Substitutions in a minibinder against a HEAT repeat-containing protein

The target was a HEAT repeat-containing protein from Glycomyces harbinensis.

Target sequence: MGLMQSGDPQNQEEGFANLLSLAGENIAALVEEFGAEDRDLGLRRWLLELIASAKTAGAIPILKEQLASSDEMLRYWARHGLEILDTKQSRTIL

Starting minibinder sequence: MPLSSRERRRRRRRRRRRRRFRRLAEVLINILERQARALLRRGGDPDEVASVLNRIRRAARSFDEFLRQ

Predicted structure:
């Protein structure tokens, strides 16, 4: 039986998933815009949220850089993005 | 119709999440459209740029449709 998945909660999650997928497909554009925006902190926070949530390796350099940001929310999104991009080399040896 | 405190908090969180989705979507779409048009000004193939812009606009309509749910 070839069922197409449908469901009310899935429809709401699909919108966010589609947004984040598009962000990942265009990660270089987002990173470039984040680097150029140096005055509007609110916009920088939204850009880094998109970059962090895109789940793509192209975000890693800017996320690592922003771990040292003076802004608490930029640090939060940097850590969040690196955690969801979990790799074997990012795990610590106990 | 009076809503309980818990129901009011859930409704408020849902509205806040939708507003954040809208803002993130607007930021992304505006950046991508701007960069596609810059490619055209640099001599990019007009048919390829139009195709990219159409994809971006379809995504924007999809985001608007999601927000109305």
């Amino acid at each position: 039986m070839g069922l197409m998945q449908s469901g009310d909660p899935q429809n709401q999650e699909e919108g966010f998933a589609n947004l984040l997928s598009l962000a990942g497909e265009n990660i270089a554009a987002l990173v470039e815009e984040f680097g150029a925006e140096d005055r509007d902190l609110g916009l920088r926070r939204w850009l880094l949220e998109l970059i962090a949530s895109a789940k793509t390796a192209g975000a890693i350099p800017i996320l690592k850089e922003q771990l040292a940001s003076s802004d608490e929310m930029l640090r939060y999104w940097a850590r969040h993005g690196l955690e969801i991009l979990d790799t074997k080399q990012s795990r610590t040896i106990l | 119709m009076p809503l309980s405190s818990r129901e009011r908090r859930r409704r408020r969180r849902r509205r806040r999440r939708r507003r954040r989705f809208r803002r993130l979507a607007e930021v992304l779409i505006n950046i991508l459209e701007r960069q596609a048009r810059a490619l055209l000004r640099r001599g990019g193939d007009p048919d390829e740029v139009a195709s990219v812009l159409n994809r971006i606009r379809r995504a924007a309509r999809s985001f608007d449709e999601f927000l109305r749910q």

All structures and changes in binding described here were computed by a predictive model, and none was measured experimentally.

The first step was L32→F in helix 1 of the binder, where leucine lay against target L22 and N26. Predicted affinity decreased, and the parent sequence was kept. Phenylalanine reached the same partners, but the surrounding interface shifted: although some contacts formed, binder F63 lost target N18 and L19, and binder Q35 lost target A29. The ring may have fitted only by disturbing its neighbours.

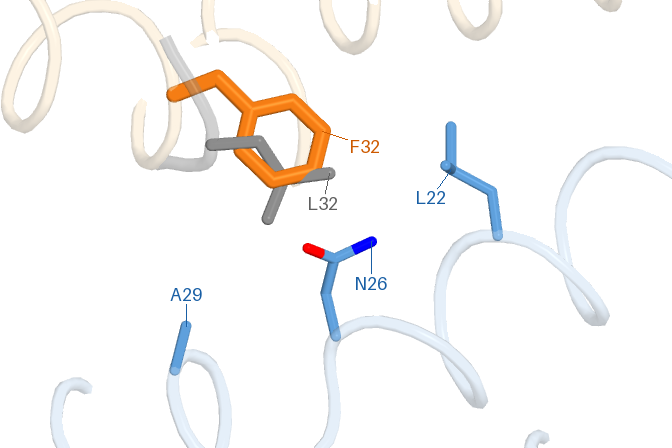
L32→F beside target L22, N26 and A29, with the old side chain in gray, the new one in orange and target residues in blue. Only one of the repeated predictions is pictured each time, with dashes for its possible hydrogen bonds; the description keeps to bonds found in a majority of the models.

Next came S62→F in binder helix 2, replacing a serine that only grazed target N18. Predicted binding was much weaker. The phenylalanine found no stable partner, while binder F63 lost target N18 and binder F66 lost target G15. A rigid aromatic group here probably unsettled the helix's existing packing.

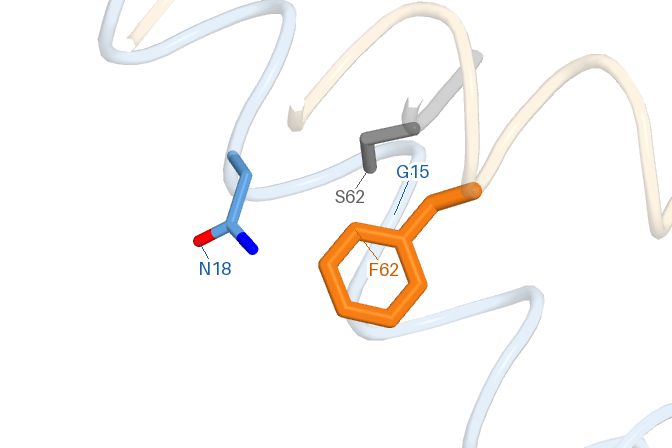
S62→F near target G15 and N18.

The third step combined F21→Y, L24→N and I31→V in helix 1. F21 had covered target G15, F16 and L19, L24 had met target E49 and L50, and I31 had met target L30, E33 and L47. The variant greatly underperformed in silico. Y21 kept only target F16, N24 kept only target L50, and V31 exchanged target L47 for A29. Placing polar groups on a largely nonpolar surface was a plausible cost, though the three effects could not be separated.

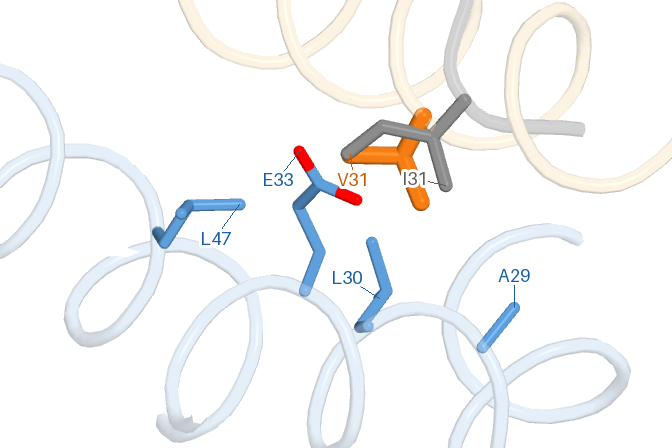
I31→V among target A29, L30, E33 and L47.

F21→I then changed just the binder ring that spanned target G15, F16 and L19. Predicted affinity decreased sharply. Isoleucine held only F16, and binder L32 and F63 both lost target L22. Glycine has no side chain and leaves a shallow space on a helix, which a flat ring probably filled better than the shorter, β-branched isoleucine.

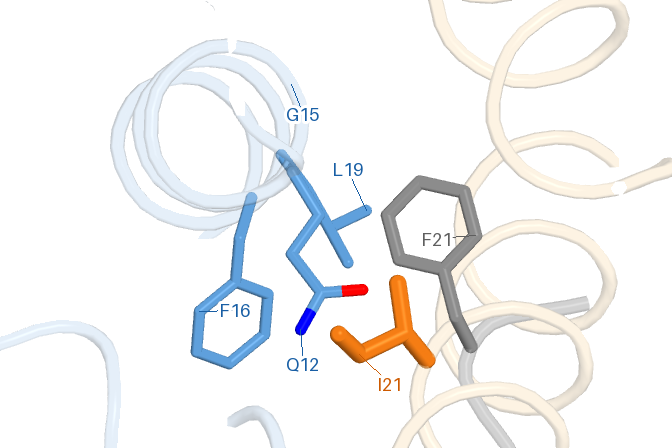
F21→I with target Q12, G15, F16 and L19.

In the fifth step, R23→M replaced a helix 1 arginine that rested on target W46. Predicted binding was stronger, and this variant became the parent sequence. Methionine lay against the same tryptophan, and binder L24 gained target L19. Being flexible and uncharged, methionine may have matched the indole ring while sparing the cost of partly burying a charge.

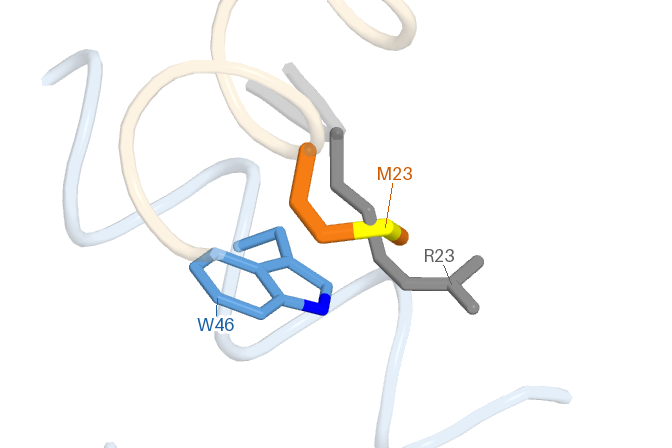
R23→M against target W46.

With M23 in place, F21→I was tried again, removing the same ring from target G15, F16 and L19. By the model, this variant was far less likely to bind than the new parent sequence. Isoleucine once more touched only F16, and binder L24 gave up target L19 as binder A25 gained it. A repeated loss in two backgrounds pointed to the side chain's own shape as the cause.

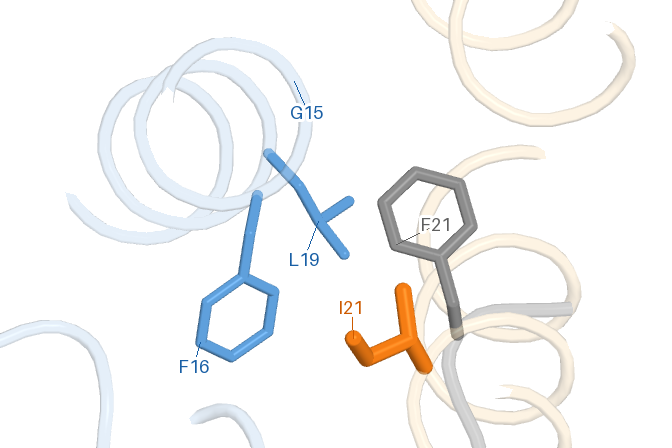
F21→I with target G15, F16 and L19.

The seventh step, L28→W, altered a helix 1 leucine nestled among target L19, L22, A23 and L30. Predicted binding was far weaker. The model could no longer place the binder with confidence, so no new contacts could be read. Tryptophan was probably too large for the space among these nonpolar residues.

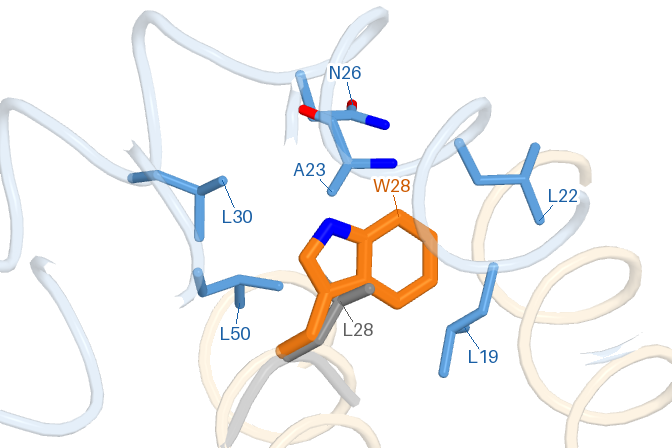
L28→W with target L19, L22, A23, N26, L30 and L50.

The next step joined R20→H, F21→Y and Q69→S. In helix 1, R20 formed a salt bridge with target E49 and F21 covered target G15, F16 and L19; the binder's terminal Q69 only brushed target G7, D8, N11 and Q12. The combination underperformed the parent sequence in silico. H20 leaned on target W46 and hydrogen-bonded to E49, Y21 retained only target F16, and S69 had no lasting contact. Either the lost charge pair or the tyrosine's poorer packing could have been responsible.

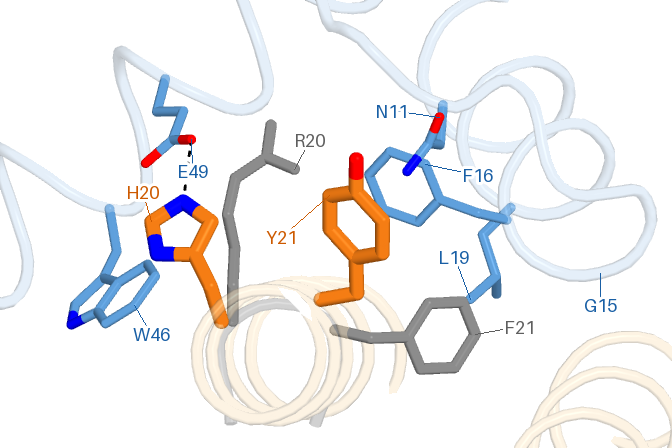
F21→Y and R20→H with target N11, G15, F16, L19, W46 and E49.

L32→E returned to the binder leucine beside target L22 and N26. Predicted affinity decreased greatly, and no reliable arrangement of the complex emerged. A carboxylate is costly to strip of water and pack against leucine. Taken with the phenylalanine result, this suggested that position 32 needed a nonpolar side chain of moderate size.

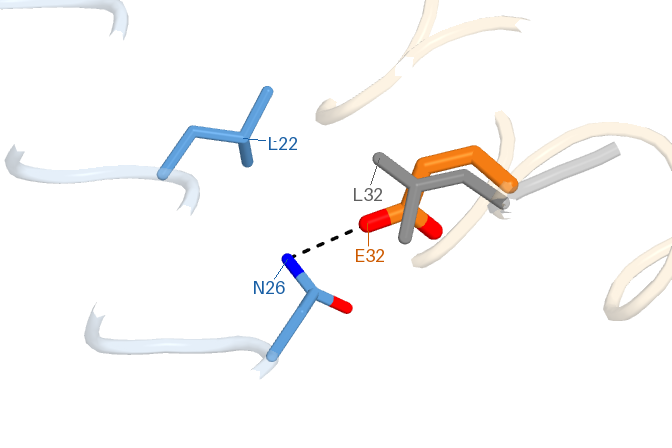
L32→E with target L22 and N26.

The tenth step made R17→L and F21→L in helix 1 and F63→S in helix 2. R17 had lain on target F16, F21 on target G15, F16 and L19, and F63 on target L19 and L22. The model rated the variant much less likely to bind. L21 preserved the ring's partners, but L17 merely skimmed target Q12, S63 made no steady contact, and binder L28 lost target L19 and A23. Removing the F63 ring may have loosened the hydrophobic centre, although no substitution was tested alone.

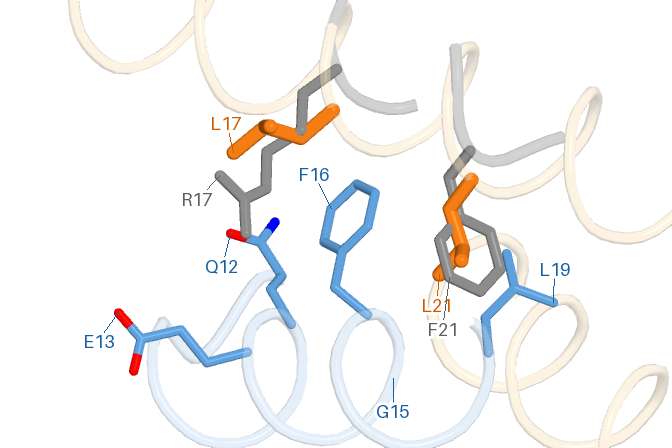
F21→L and R17→L with target Q12, E13, G15, F16 and L19.

R20→N, S62→K and F66→N followed together. R20 had paired with target E49, while on helix 2 S62 had grazed target N18 and F66 had covered target Q12, G15 and F16. Predicted binding was much weaker. N20 scarcely reached E49 and N66 kept only Q12, although K62 met target G15 and binder Q69 met target S6. These additions apparently did not make up for losing both a salt bridge and an aromatic surface.

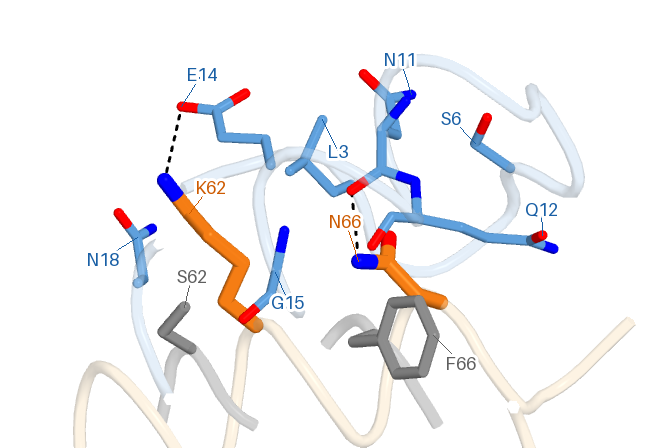
F66→N and S62→K with target L3, S6, N11, Q12, E14, G15 and N18.

The twelfth step comprised L24→K, L28→V and F63→L. All three original residues touched target L19; L24 also met target W46, E49 and L50, L28 met target L22, A23 and L30, and F63 met target L22. The variant underperformed by a wide margin in silico, and its placement on the target was uncertain. Burying a lysine while shrinking two nonpolar side chains probably undermined the packing around L19, but the share of each was unknown.

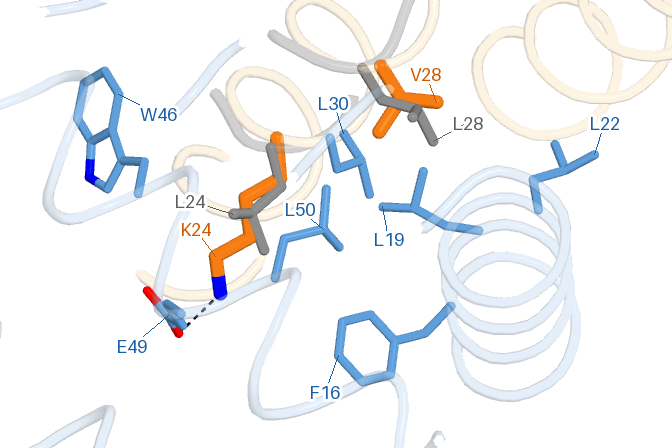
L24→K and L28→V with target F16, L19, L22, L30, W46, E49 and L50.

R20→N was then made alone, at the binder arginine paired with target E49. Predicted affinity decreased steeply. Asparagine settled against target W46 with no salt bridge, and binder L24, L32 and F66 lost target L19, L22 and G15, respectively. This substitution was thus sufficient for a large loss. Like histidine, asparagine presumably lacked the reach and positive charge that suited E49.

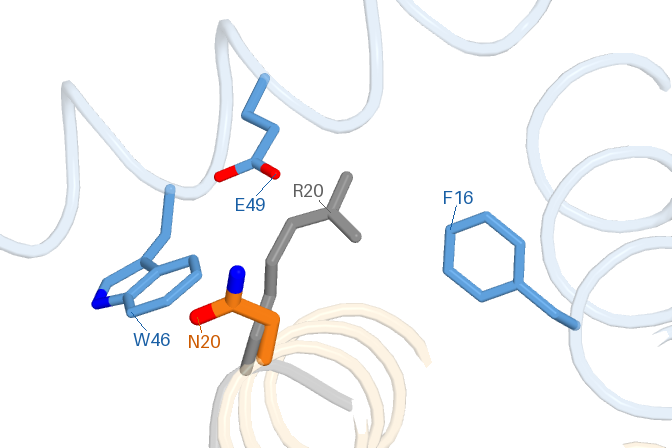
R20→N with target F16, W46 and E49.

The fourteenth step, S62→L, revisited the helix 2 serine at the edge of target N18. Predicted binding was essentially unchanged, and the parent sequence was retained. Leucine made no persistent target contact and disturbed no others. The position appeared to contribute little directly, tolerating leucine where the larger phenylalanine had been disruptive.

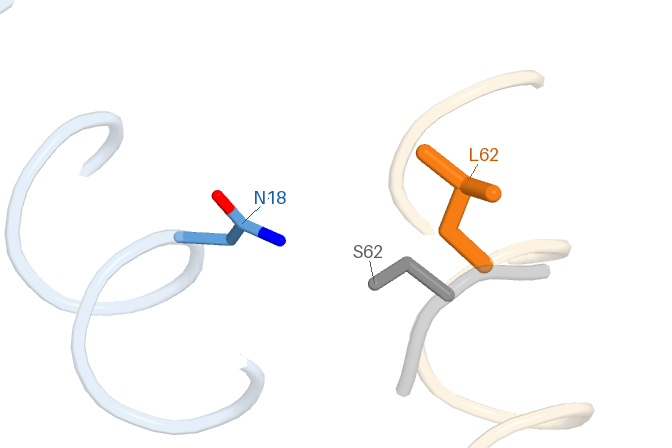
S62→L near target N18.

R55→K exchanged one positive residue for another in helix 2, where arginine lightly touched target L22 and E25. By the model, binding became far less likely. Lysine lay against L22 and N26 and hydrogen-bonded to the latter. Other contacts also appeared, but binder L24 and L28 lost target L19, and binder L32 lost target L22. The gains may have come at the expense of more valuable central packing.

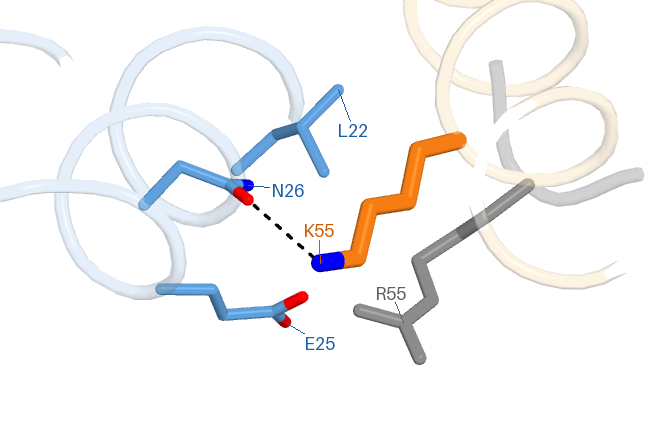
R55→K with target L22, E25 and N26.

The sixteenth step brought together R17→E, L28→I and A59→T. R17 had rested on target F16, L28 had sat among target L19, L22, A23 and L30, and A59 in helix 2 had just reached target L22. Predicted affinity decreased greatly. E17 and T59 made only marginal contacts, I28 traded target L30 for L50, and binder L32 lost target L22 and N26. Altered branching at position 28 may have displaced L32, though the charge reversal or the larger residue at 59 could also have mattered.

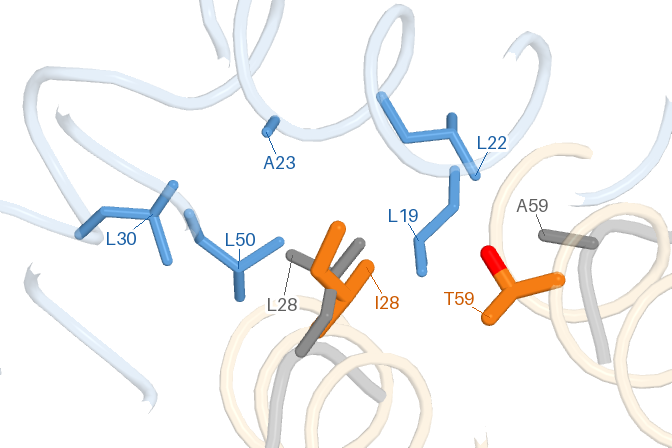
L28→I and A59→T with target L19, L22, A23, L30 and L50.

L24→F enlarged the helix 1 residue lying between target L19, W46, E49 and L50. Predicted binding was far weaker. The ring gained target F16 and L20 but lost L19, while binder F63 also lost L19 and binder F66 lost target G15. The extra bulk probably eased helix 2 away from its place on the target.

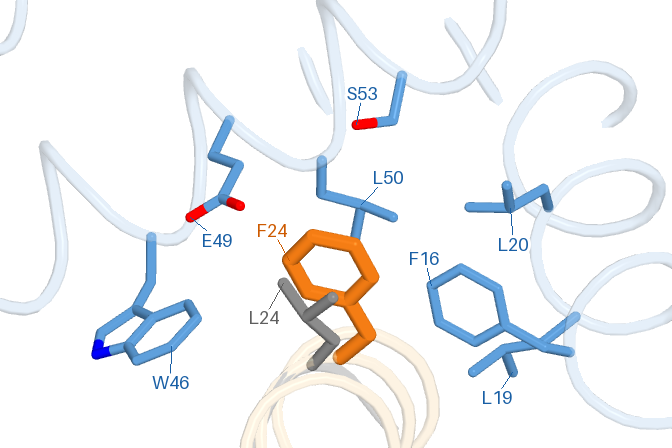
L24→F with target F16, L19, L20, W46, E49, L50 and S53.

The eighteenth step combined M1→H, R11→L and I31→V. Neither M1 at the binder's N-terminus nor R11 in helix 1 had a steady target contact, whereas I31 touched target A29, L30, E33 and L47. Predicted affinity increased, and all three substitutions entered the parent sequence. H1 and L11 remained without stable partners, V31 kept all but L47, and binder F66 gained target N11. These contacts did not clearly explain the gain, and no single substitution could be credited. Valine's presence here did suggest that the loss in the third step owed more to positions 21 and 24.

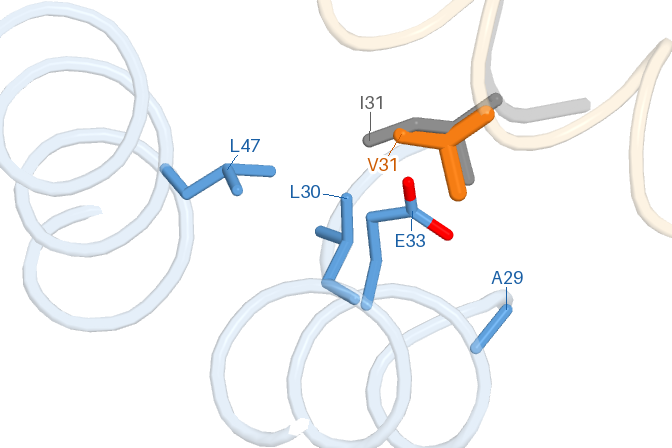
I31→V beside target A29, L30, E33 and L47.

The best design overall carried M1→H, R11→L, R23→M and I31→V. It far outperformed the starting minibinder in silico, and its interface was predicted with confidence.

Final sequence: HPLSSRERRRLRRRRRRRRRFRMLAEVLINVLERQARALLRRGGDPDEVASVLNRIRRAARSFDEFLRQ

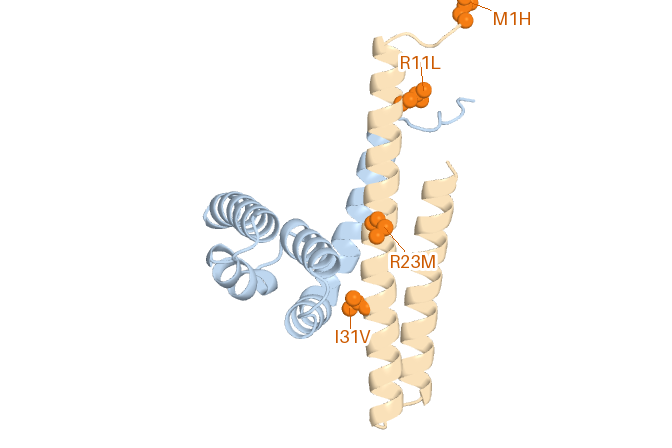
The whole final complex, with the target in pale blue, the binder in pale orange and side chains that differ from the start as orange spheres.

The predictions favored a binder that covered the target's nonpolar surface around F16, L19, L22, L30, W46 and L50 with closely fitted side chains. Binder helix 1 carried most of this interface, with phenylalanine preferred at 21, leucine at 24, 28 and 32, and methionine over arginine at 23. Binder V27, never varied, lay against target L43, W46, L47 and L50, and position 31 accommodated isoleucine or valine. On helix 2, F63 and F66 completed the nonpolar face, although both were replaced only alongside other substitutions.

Around that centre, the predictions favored arginine at binder position 20, paired with target E49, and arginine over lysine at 55. The best design also kept binder R17 against target Q12 and F16, binder R34 in a salt bridge with target E33, and binder Q35 hydrogen-bonded to the backbone of target A29. The model disfavored aromatic bulk at binder positions 24, 28, 32 and 62, isoleucine and probably tyrosine at 21, and polar or charged replacements for the central leucines. New contacts were a poor bargain for predicted binding when they cost the existing packing on target G15, L19 and L22.